The target was a nuclear transport factor 2 family protein from Bacteroidota. Its site combined exposed aromatic and aliphatic side chains with several acidic groups, spread over helices, strands and loops.

Target sequence: MKQLVFILSLLLSLSLHSQTENDKKEIKSIIKTIAEGWKERDVAKTTKHYDDKVDWTNAFGDRMQSKADLKTLLTEIYSLDFVMKGKSESQYKDINFLTPEIAIVRSKTVVKGQEWGDGTAMKDRHNHHLMVFQKKDKEWKVISHLISQAWIKK

Starting design, a 68-residue minibinder: SSDDSLYEQAAKLARLYLRRYGSERASSFTLASLPPDEQEAIRELARDNGVTEKEALRALEEALVMAV

Backbone model:
């Protein structure tokens, strides 16, 4: 009986570790898909894994409280060349699981090589992200996303 | 309000811009390329703050990049 309990406990621990590593890969894949949507100016791709009732907050503190509202905003943003030009570079992604179904992600991206509407060079934009992921029906969704932006410490 | 900075006023204008303008896909963001009512809003921003129209437009551009 003691040997069986030990073996079952070991098997359970190995299974939980494998699930966590798979969940990290899925979350990283979603973040990559979001970045690709931004690069391609593809609103559907950017928002594919956002929850329908996502709570999204920009650097002004403006709040979108649905995927539909976020899609409307991004449609307007993606039409602005001076906002969308440049290259976005990921600097880090820190994934912390609070439960098997809830993850907090802190990440940073830097947008380089942008120009203002008159063609003058824009300084690098430093974007910090706080994202909350929830696993729903075996799929990870972004349920909250807050963005902070710094201009080289503003 | 009279206490609002240029940047606070530009942020308010950017929020109005993002709610009004999704159907026109401007490839250029210059004063001359904007609709007349938006050109006038930028001129008003400049007058109210004692800055040039170029400075007011830049403040709006800064607010728009912070919207993302």
């Amino acid at each position: 009986m003691k040997q069986l309990v030990f073996i079952l406990s070991l098997l359970l621990s190995l299974s939980l570790h494998s699930q966590t590593e798979n969940d990290k890969k899925e979350i990283k894949s979603i973040i990559k898909t979001i970045a690709e949507g931004w690069k391609e100016r593809d609103v559907a791709k950017t928002t594919k894994h956002y929850d329908d009732k996502v709570d999204w907050t920009n650097a002004f503190g403006d709040r979108m409280q649905s995927k539909a509202d976020l899609k409307t905003l991004l449609t307007e943003i993606y039409s602005l060349d001076f906002v969308m030009k440049g290259k976005s570079e990921s600097q880090y992604k820190d994934i912390n699981f609070l439960t098997p179904e809830i993850a907090i992600v802190r990440s940073k991206t830097v947008v380089k090589g942008q120009e203002w509407g008159d063609g003058t060079a824009m300084k690098d934009r430093h974007n910090h992200h706080l994202m909350v992921f929830q696993k729903k029906d075996k799929e990870w969704k972004v349920i909250s996303h807050l963005i902070s932006q710094a201009w080289i410490k503003k | 309000s009279s206490d609002d900075s240029l940047y606070e006023q530009a942020a308010k204008l950017a929020r109005l811009y993002l709610r009004r303008y999704g159907s026109e896909r401007a490839s250029s963001f210059t004063l001359a390329s904007l609709p007349p009512d938006e050109q006038e809003a930028i001129r008003e921003l400049a007058r109210d703050n004692g800055v040039t129209e170029k400075e007011a437009l830049r403040a709006l551009e800064e607010a728009l990049v912070m919207a993302v």

All structures and outcomes described here were computed, and none reflects a measured affinity.

At the start, the binder's first helix laid Ala11 against target Phe60 and paired Arg15 with target Asp62. Its third helix supplied most of the other contacts: Arg58, Glu61 and Glu62 gathered around target Trp116, while Leu64 and Val65 met target Phe82. Each variant was made from the best design so far, called the template, and compared with it.

Phe29Val + Lys54Arg + Glu61Gly + Val65Thr made the modelled interaction far weaker. Binder Phe29, Glu61 and Val65 had all rested on target Phe82, so smaller or more polar side chains may have left that patch poorly covered. The variant could not be placed reliably on the target, and no single replacement could be blamed.

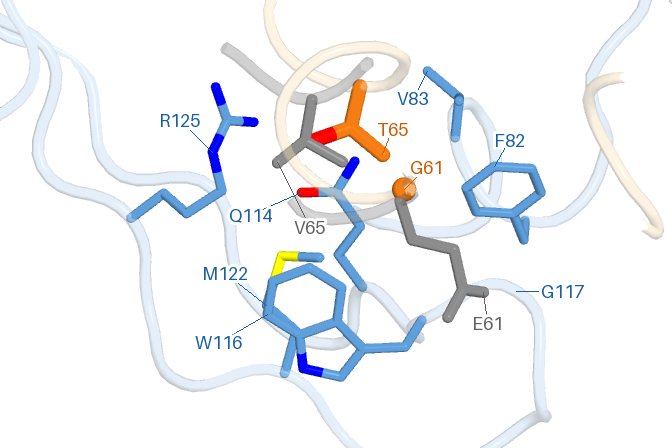
Val65Thr and Glu61Gly, with old side chains in gray, new ones in orange, and target residues including Phe82, Trp116 and Arg125 in blue. Each close-up shows one of several predicted models, with close polar atoms joined by dashes; a bond that most other predictions lack is treated as absent in the text.

Arg19Phe left the modelled interaction about the same. The arginine had no consistent partner, whereas the phenylalanine reached target Met64, and binder Ala14 also met target Phe60. This extra nonpolar contact brought no clear benefit, and the template stayed.

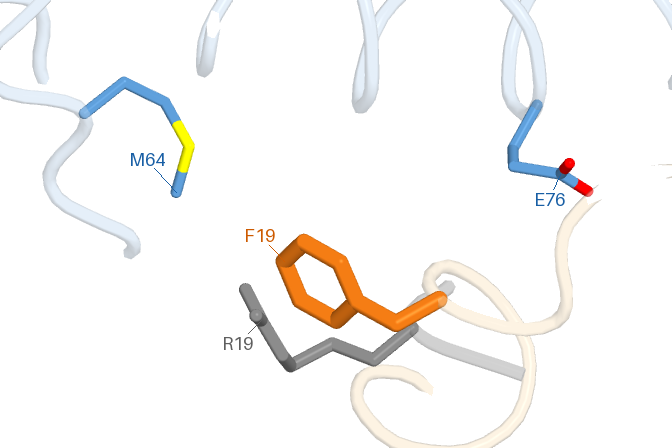
Arg19Phe beside target Met64 and Glu76.

With Glu62Thr, predicted strength was essentially unchanged. The glutamate had lain against target Trp116, while threonine only grazed that ring and Trp151. Shifts elsewhere, including a new backbone hydrogen bond between binder Met66 and target Phe60, may have compensated.

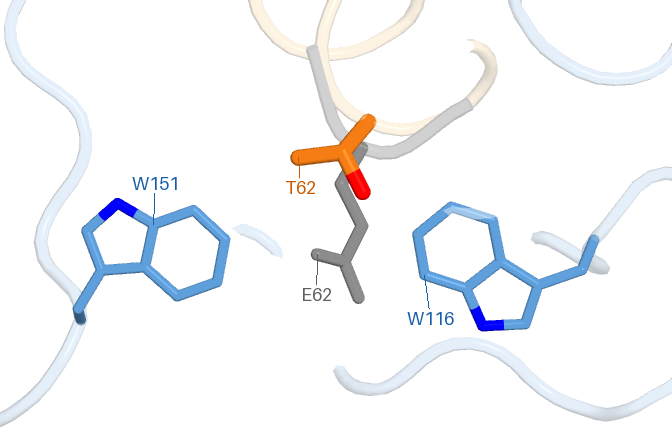
Glu62Thr with target Trp116 and Trp151.

Arg19Tyr + Gly22Trp + Phe29Leu + Glu62Asp weakened the modelled interaction greatly. In the template, Gly22 had skimmed target Glu76, Phe29 had covered target Leu80 and Phe82, and Glu62 had met target Trp116. A bulky tryptophan might have crowded the binder's loop, but with no dependable arrangement for the variant, the cause remained open.

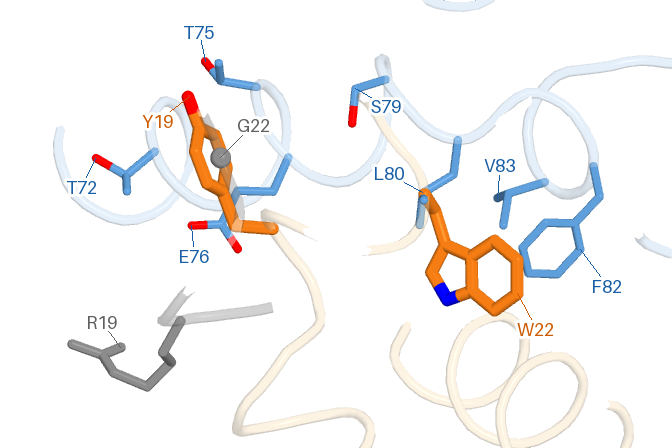
Arg19Tyr and Gly22Trp laid onto the earlier design's pose, near target Glu76, Ser79 and Leu80.

Ala11Ile made the modelled interaction far stronger, and this variant became the template. Both side chains touched target Phe60 from the first helix, but the larger, branched isoleucine probably buried more of the ring. Elsewhere, binder Ala63 left target Phe60 and binder Val65 reached target Trp116. A position that already has a partner can still have room for a closer fit.

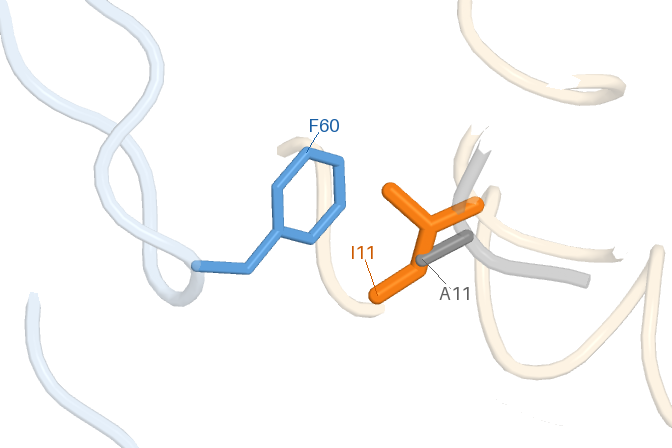
Ala11Ile against target Phe60.

Ser23Gly had no appreciable effect on the modelled interaction and was not kept. Neither residue at this loop position held a steady contact with the target.

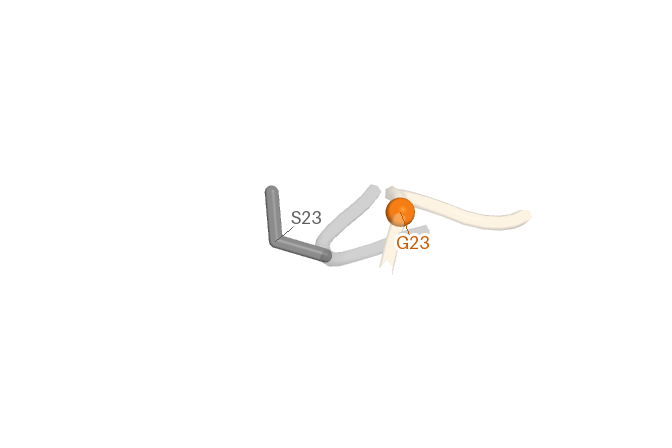
Ser23Gly, with no target residue close enough to be drawn.

Ala26Val strengthened the modelled interaction and joined Ile11 in the template. The alanine, in the loop after the first helix, had made no lasting contact. Valine settled against target Leu80, and its backbone hydrogen-bonded to the backbones of target Ser79 and Asp81. Neighbouring binder Arg25 gained a salt bridge to target Asp81, although it also approached the like-charged target Arg41. The added nonpolar contact plausibly held the loop where its polar groups could pair.

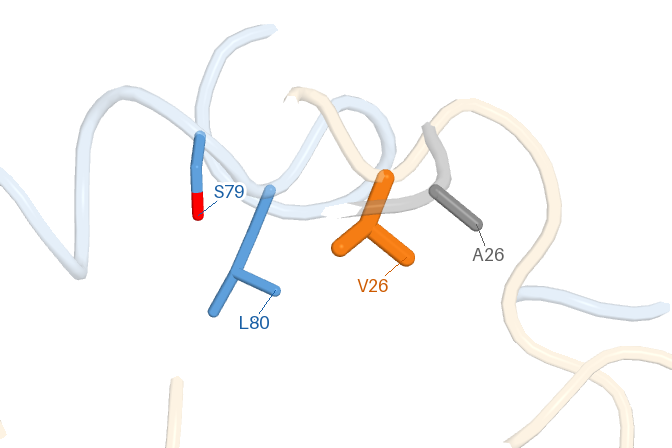
Ala26Val with target Ser79 and Leu80.

After Tyr17His + Arg20Lys + Ser23Gly + Ala67Glu, the modelled interaction was much weaker. Binder Ala67 had sat on target Phe60. The glutamate still hydrogen-bonded to target Asn58, but lay against target Ile77 and brought its negative charge near target Asp62. Binder His17 only brushed target Leu80, which tyrosine had covered, and binder Leu18 lost target Leu73. Repulsion and poorer packing were both plausible causes, but the combination could not separate them.

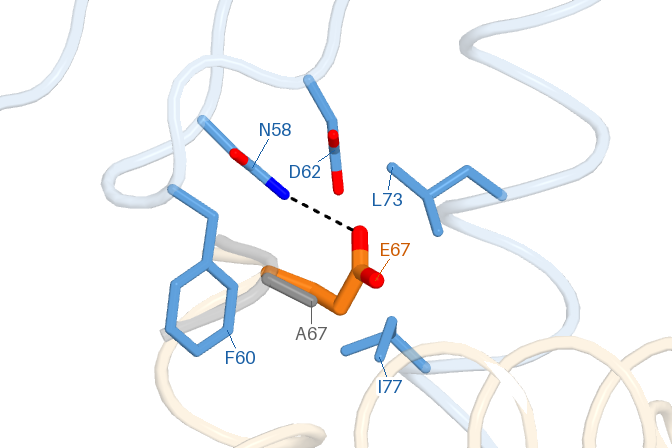
Ala67Glu among target Asn58, Phe60, Asp62, Leu73 and Ile77.

Ala14Met made little difference to predicted strength, so the template was retained. Methionine reached from the first helix to target Phe60, where alanine had no steady contact. Meanwhile binder Met66 gave up its packing and backbone bond with target Ala59 and bonded to target Gln149, so gains and losses may have cancelled.

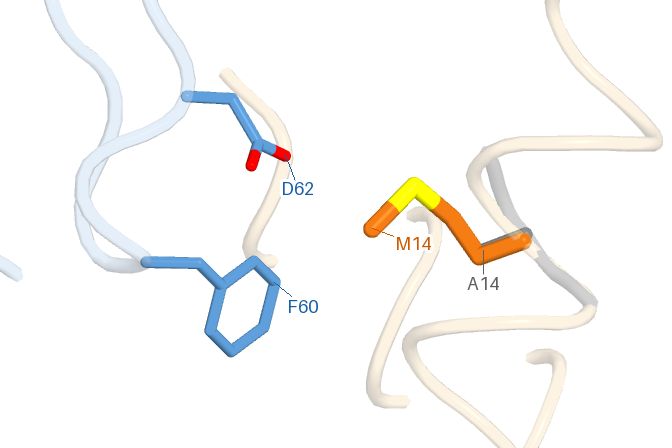
Ala14Met near target Phe60 and Asp62.

Glu62Asp gave a weaker modelled interaction. Both binder residues rested on target Trp116 and carried the same charge, so the contacts did not explain the loss. Because threonine had been tolerated here on an earlier template, shorter length alone was also an unconvincing reason.

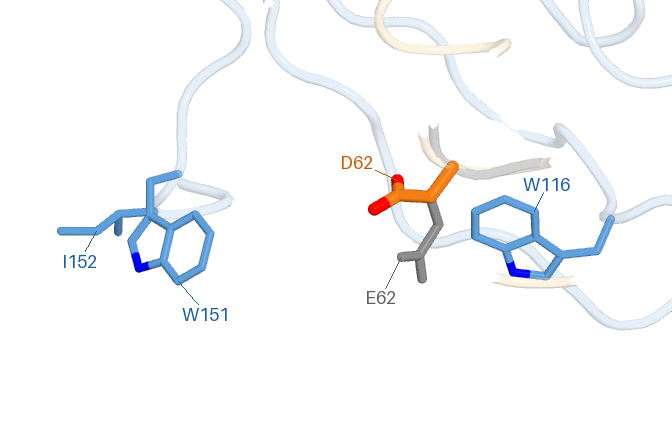
Glu62Asp with target Trp116, Trp151 and Ile152.

For Tyr7Glu, the modelled interaction held level. Neither side chain engaged the target steadily from this early part of the first helix, and a new hydrogen bond between binder Arg20 and target Ser79 brought no evident advantage.

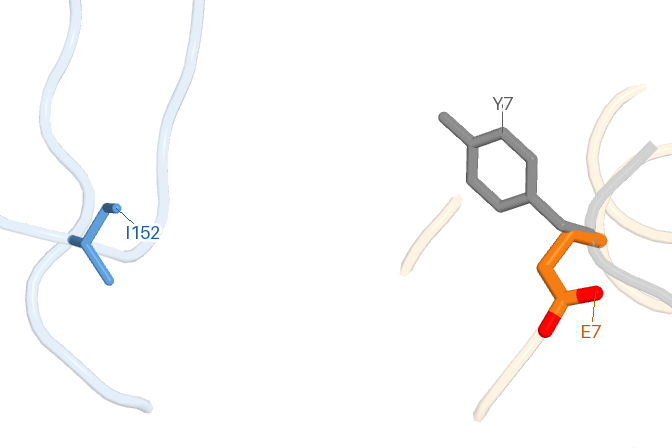
Tyr7Glu and target Ile152.

Glu61Lys weakened the modelled interaction. The glutamate had fitted against target Phe82 and Trp116 while hydrogen-bonding to the backbone of target Gly117. Lysine kept none of these contacts, and the binder adopted a different pose. A carboxylate can accept a hydrogen bond from a backbone amide, which a charged lysine cannot, so the replacement may have removed an anchor.

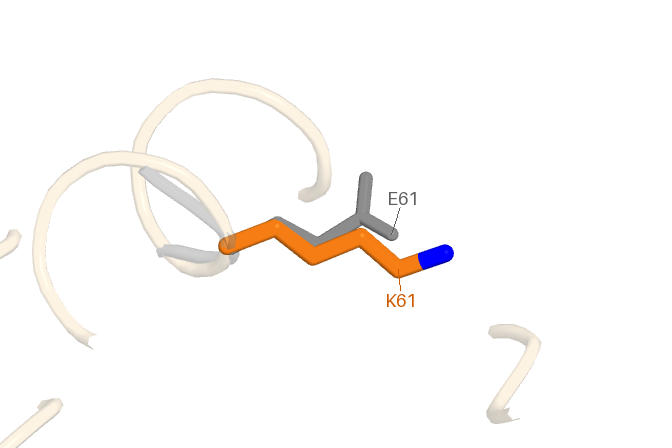
Glu61Lys, with the old binder laid onto the new pose and no target residue close enough to be drawn.

With Leu64Val, the modelled interaction became weaker. Leucine had spanned target Leu80 and Phe82 from the third helix, whereas valine touched only Phe82. Nonpolar character alone was apparently insufficient without leucine's reach, and valine's lower preference for helices may have added to the cost.

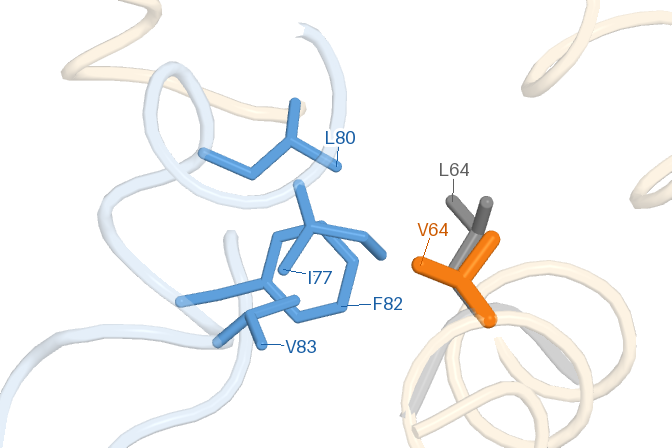
Leu64Val beside target Ile77, Leu80, Phe82 and Val83.

Asp3Glu + Ala14Met + Arg19Lys + Ser27Thr produced a stronger modelled interaction, and all four replacements entered the template. Binder Thr27 rested on target Asp81, which serine had only grazed, and Met14 met target Phe60. Binder Lys19 skimmed target Glu76, while Glu3 had no steady partner.

Nearby contacts also rearranged. Binder Tyr21 settled on target Glu76 and Leu80, and the backbone of binder Gly22 bonded to target Ser79, while binder Tyr17 and Phe29 left Leu80. A better seated loop could explain the gain, but no one replacement could be credited, and Ala14Met alone had been neutral.

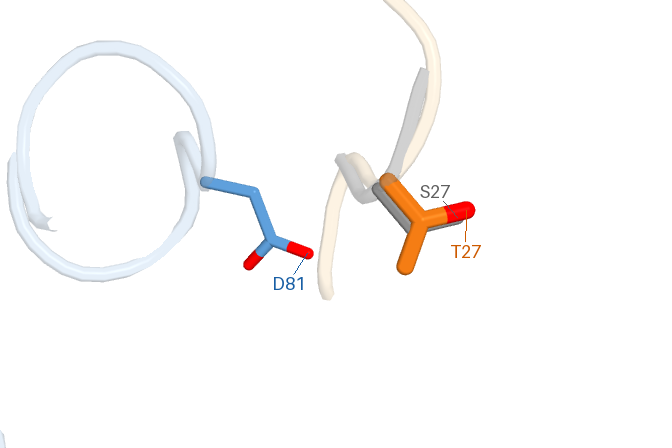
Ser27Thr with target Asp81.

Glu61Gln left the modelled interaction far weaker. Glutamine preserved the contacts with target Phe82, Trp116 and the Gly117 backbone, so the local picture did not account for the drop. Farther away, binder Met14 lost target Phe60, and binder Tyr21 lost target Glu76 and Leu80. Together with the lysine result, this suggested that the negative charge mattered as well as the shape.

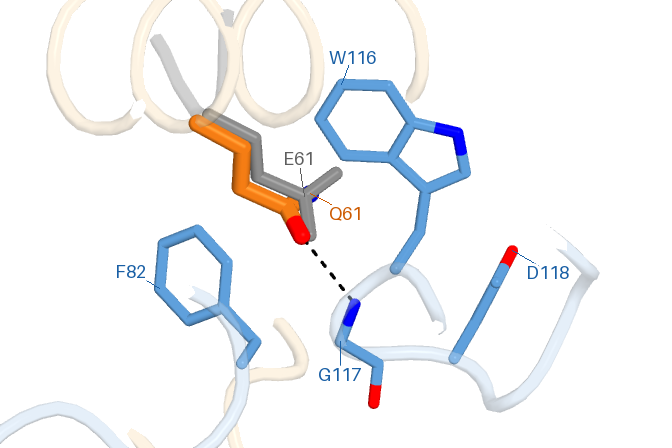
Glu61Gln among target Phe82, Trp116, Gly117 and Asp118.

Gly22Gln reduced the strength of the modelled interaction. Glutamine lay against target Glu76, but glycine's backbone bond to target Ser79 disappeared, as did the contact of binder Tyr21 with Glu76. Glycine allows backbone angles that other residues resist, which may have suited this loop.

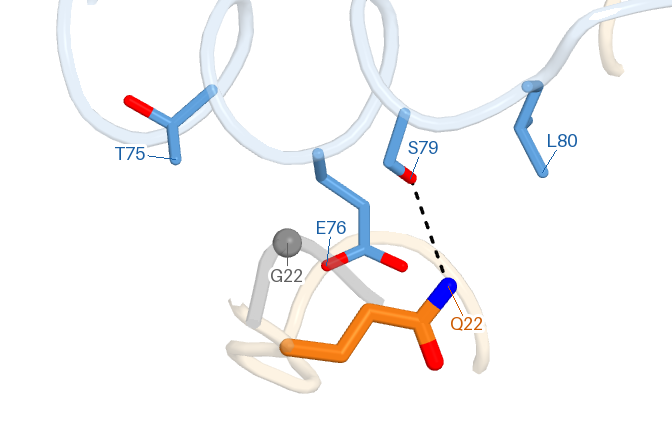
Gly22Gln near target Thr75, Glu76, Ser79 and Leu80.

Glu24Lys left predicted strength much as it was. Either loop residue made only glancing contact with target Ser79, which probably explained why reversing the charge mattered so little.

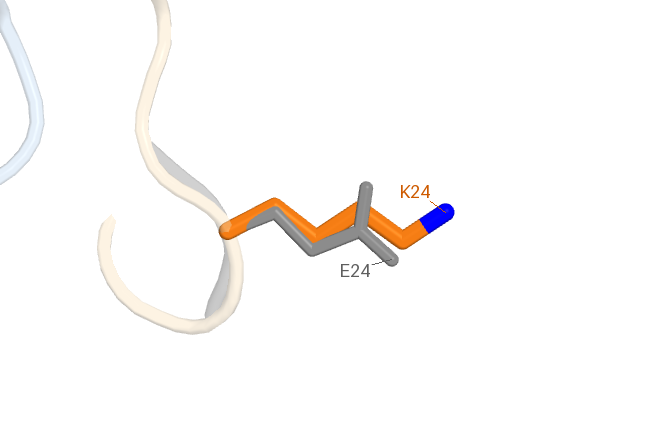
Glu24Lys, with no target residue near enough to be drawn.

Ser23Gly, made on the current template, neither strengthened nor weakened the modelled interaction appreciably. Unlike serine, glycine formed a backbone hydrogen bond to target Glu76, as did binder Gly22. Binder Tyr21, however, left target Glu76 and Leu80 as Tyr17 returned to Leu80, suggesting an exchange of similarly useful contacts.

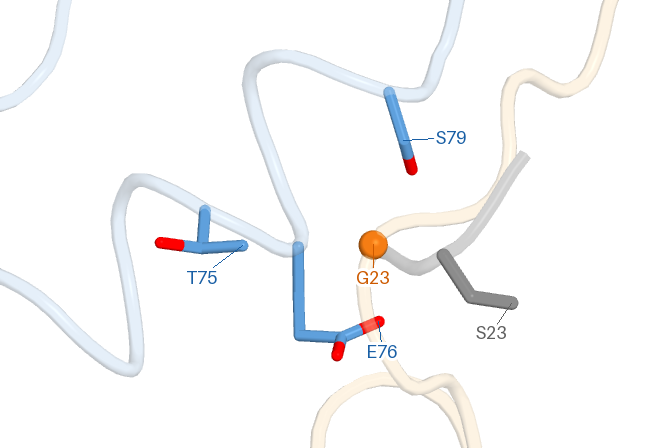
Ser23Gly with target Thr75, Glu76 and Ser79.

Tyr21Gln gave a modelled interaction comparable to the template's and was not carried forward. Tyrosine had covered target Glu76 and Leu80, while glutamine merely brushed Glu76. Binder Tyr17 took over at Leu80, and the backbone bond of binder Gly22 moved from target Ser79 to Glu76, so the loop seemed able to sit in more than one way.

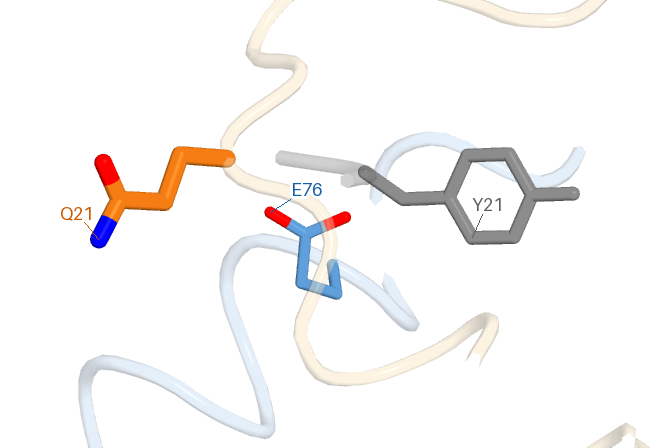
Tyr21Gln near target Glu76, with the old binder laid onto the new pose.

The best design overall carried Asp3Glu + Ala11Ile + Ala14Met + Arg19Lys + Ala26Val + Ser27Thr. Its modelled interaction was far stronger than that of the starting design, and its interface was predicted with confidence.

Final sequence: SSEDSLYEQAIKLMRLYLKRYGSERVTSFTLASLPPDEQEAIRELARDNGVTEKEALRALEEALVMAV

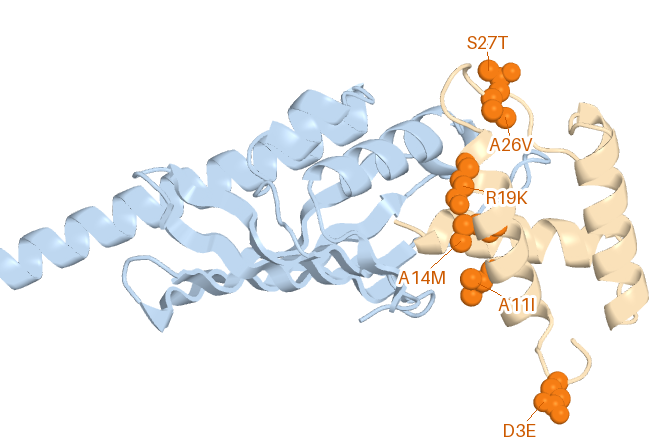
The whole final complex, with the target in pale blue, the binder in pale orange and side chains that differ from the start as orange spheres.

Taken together, the predictions favored a binder with well-fitted nonpolar side chains over two patches of this target. At target Phe60 they preferred isoleucine to alanine at binder position 11, with Met14, Met66 and Ala67 sharing the ring. At target Leu80 and Phe82 they preferred valine at binder position 26 and leucine at 64. Binder Val65 also covered Phe82, and Val68 reached target Trp38, Trp56, Leu73 and Ile77, although neither valine was tested alone.

Among polar groups, the clearest predicted preference was for glutamate at binder position 61, beside target Trp116 and Gly117. The favored design also kept glycine at 22, backbone bonds from its loop to target Ser79 and Asp81, and salt bridges from binder Arg15, Arg25 and Arg58 to target Asp62, Asp81 and Asp118, respectively. Binder positions 7, 19, 21, 23 and 24 tolerated the single replacements tried. The predictions argued against neutralizing or reversing the charge at 61, aspartate at 62, valine at 64 and glutamine at 22, and, less certainly, against an acidic side chain at 67 near target Asp62.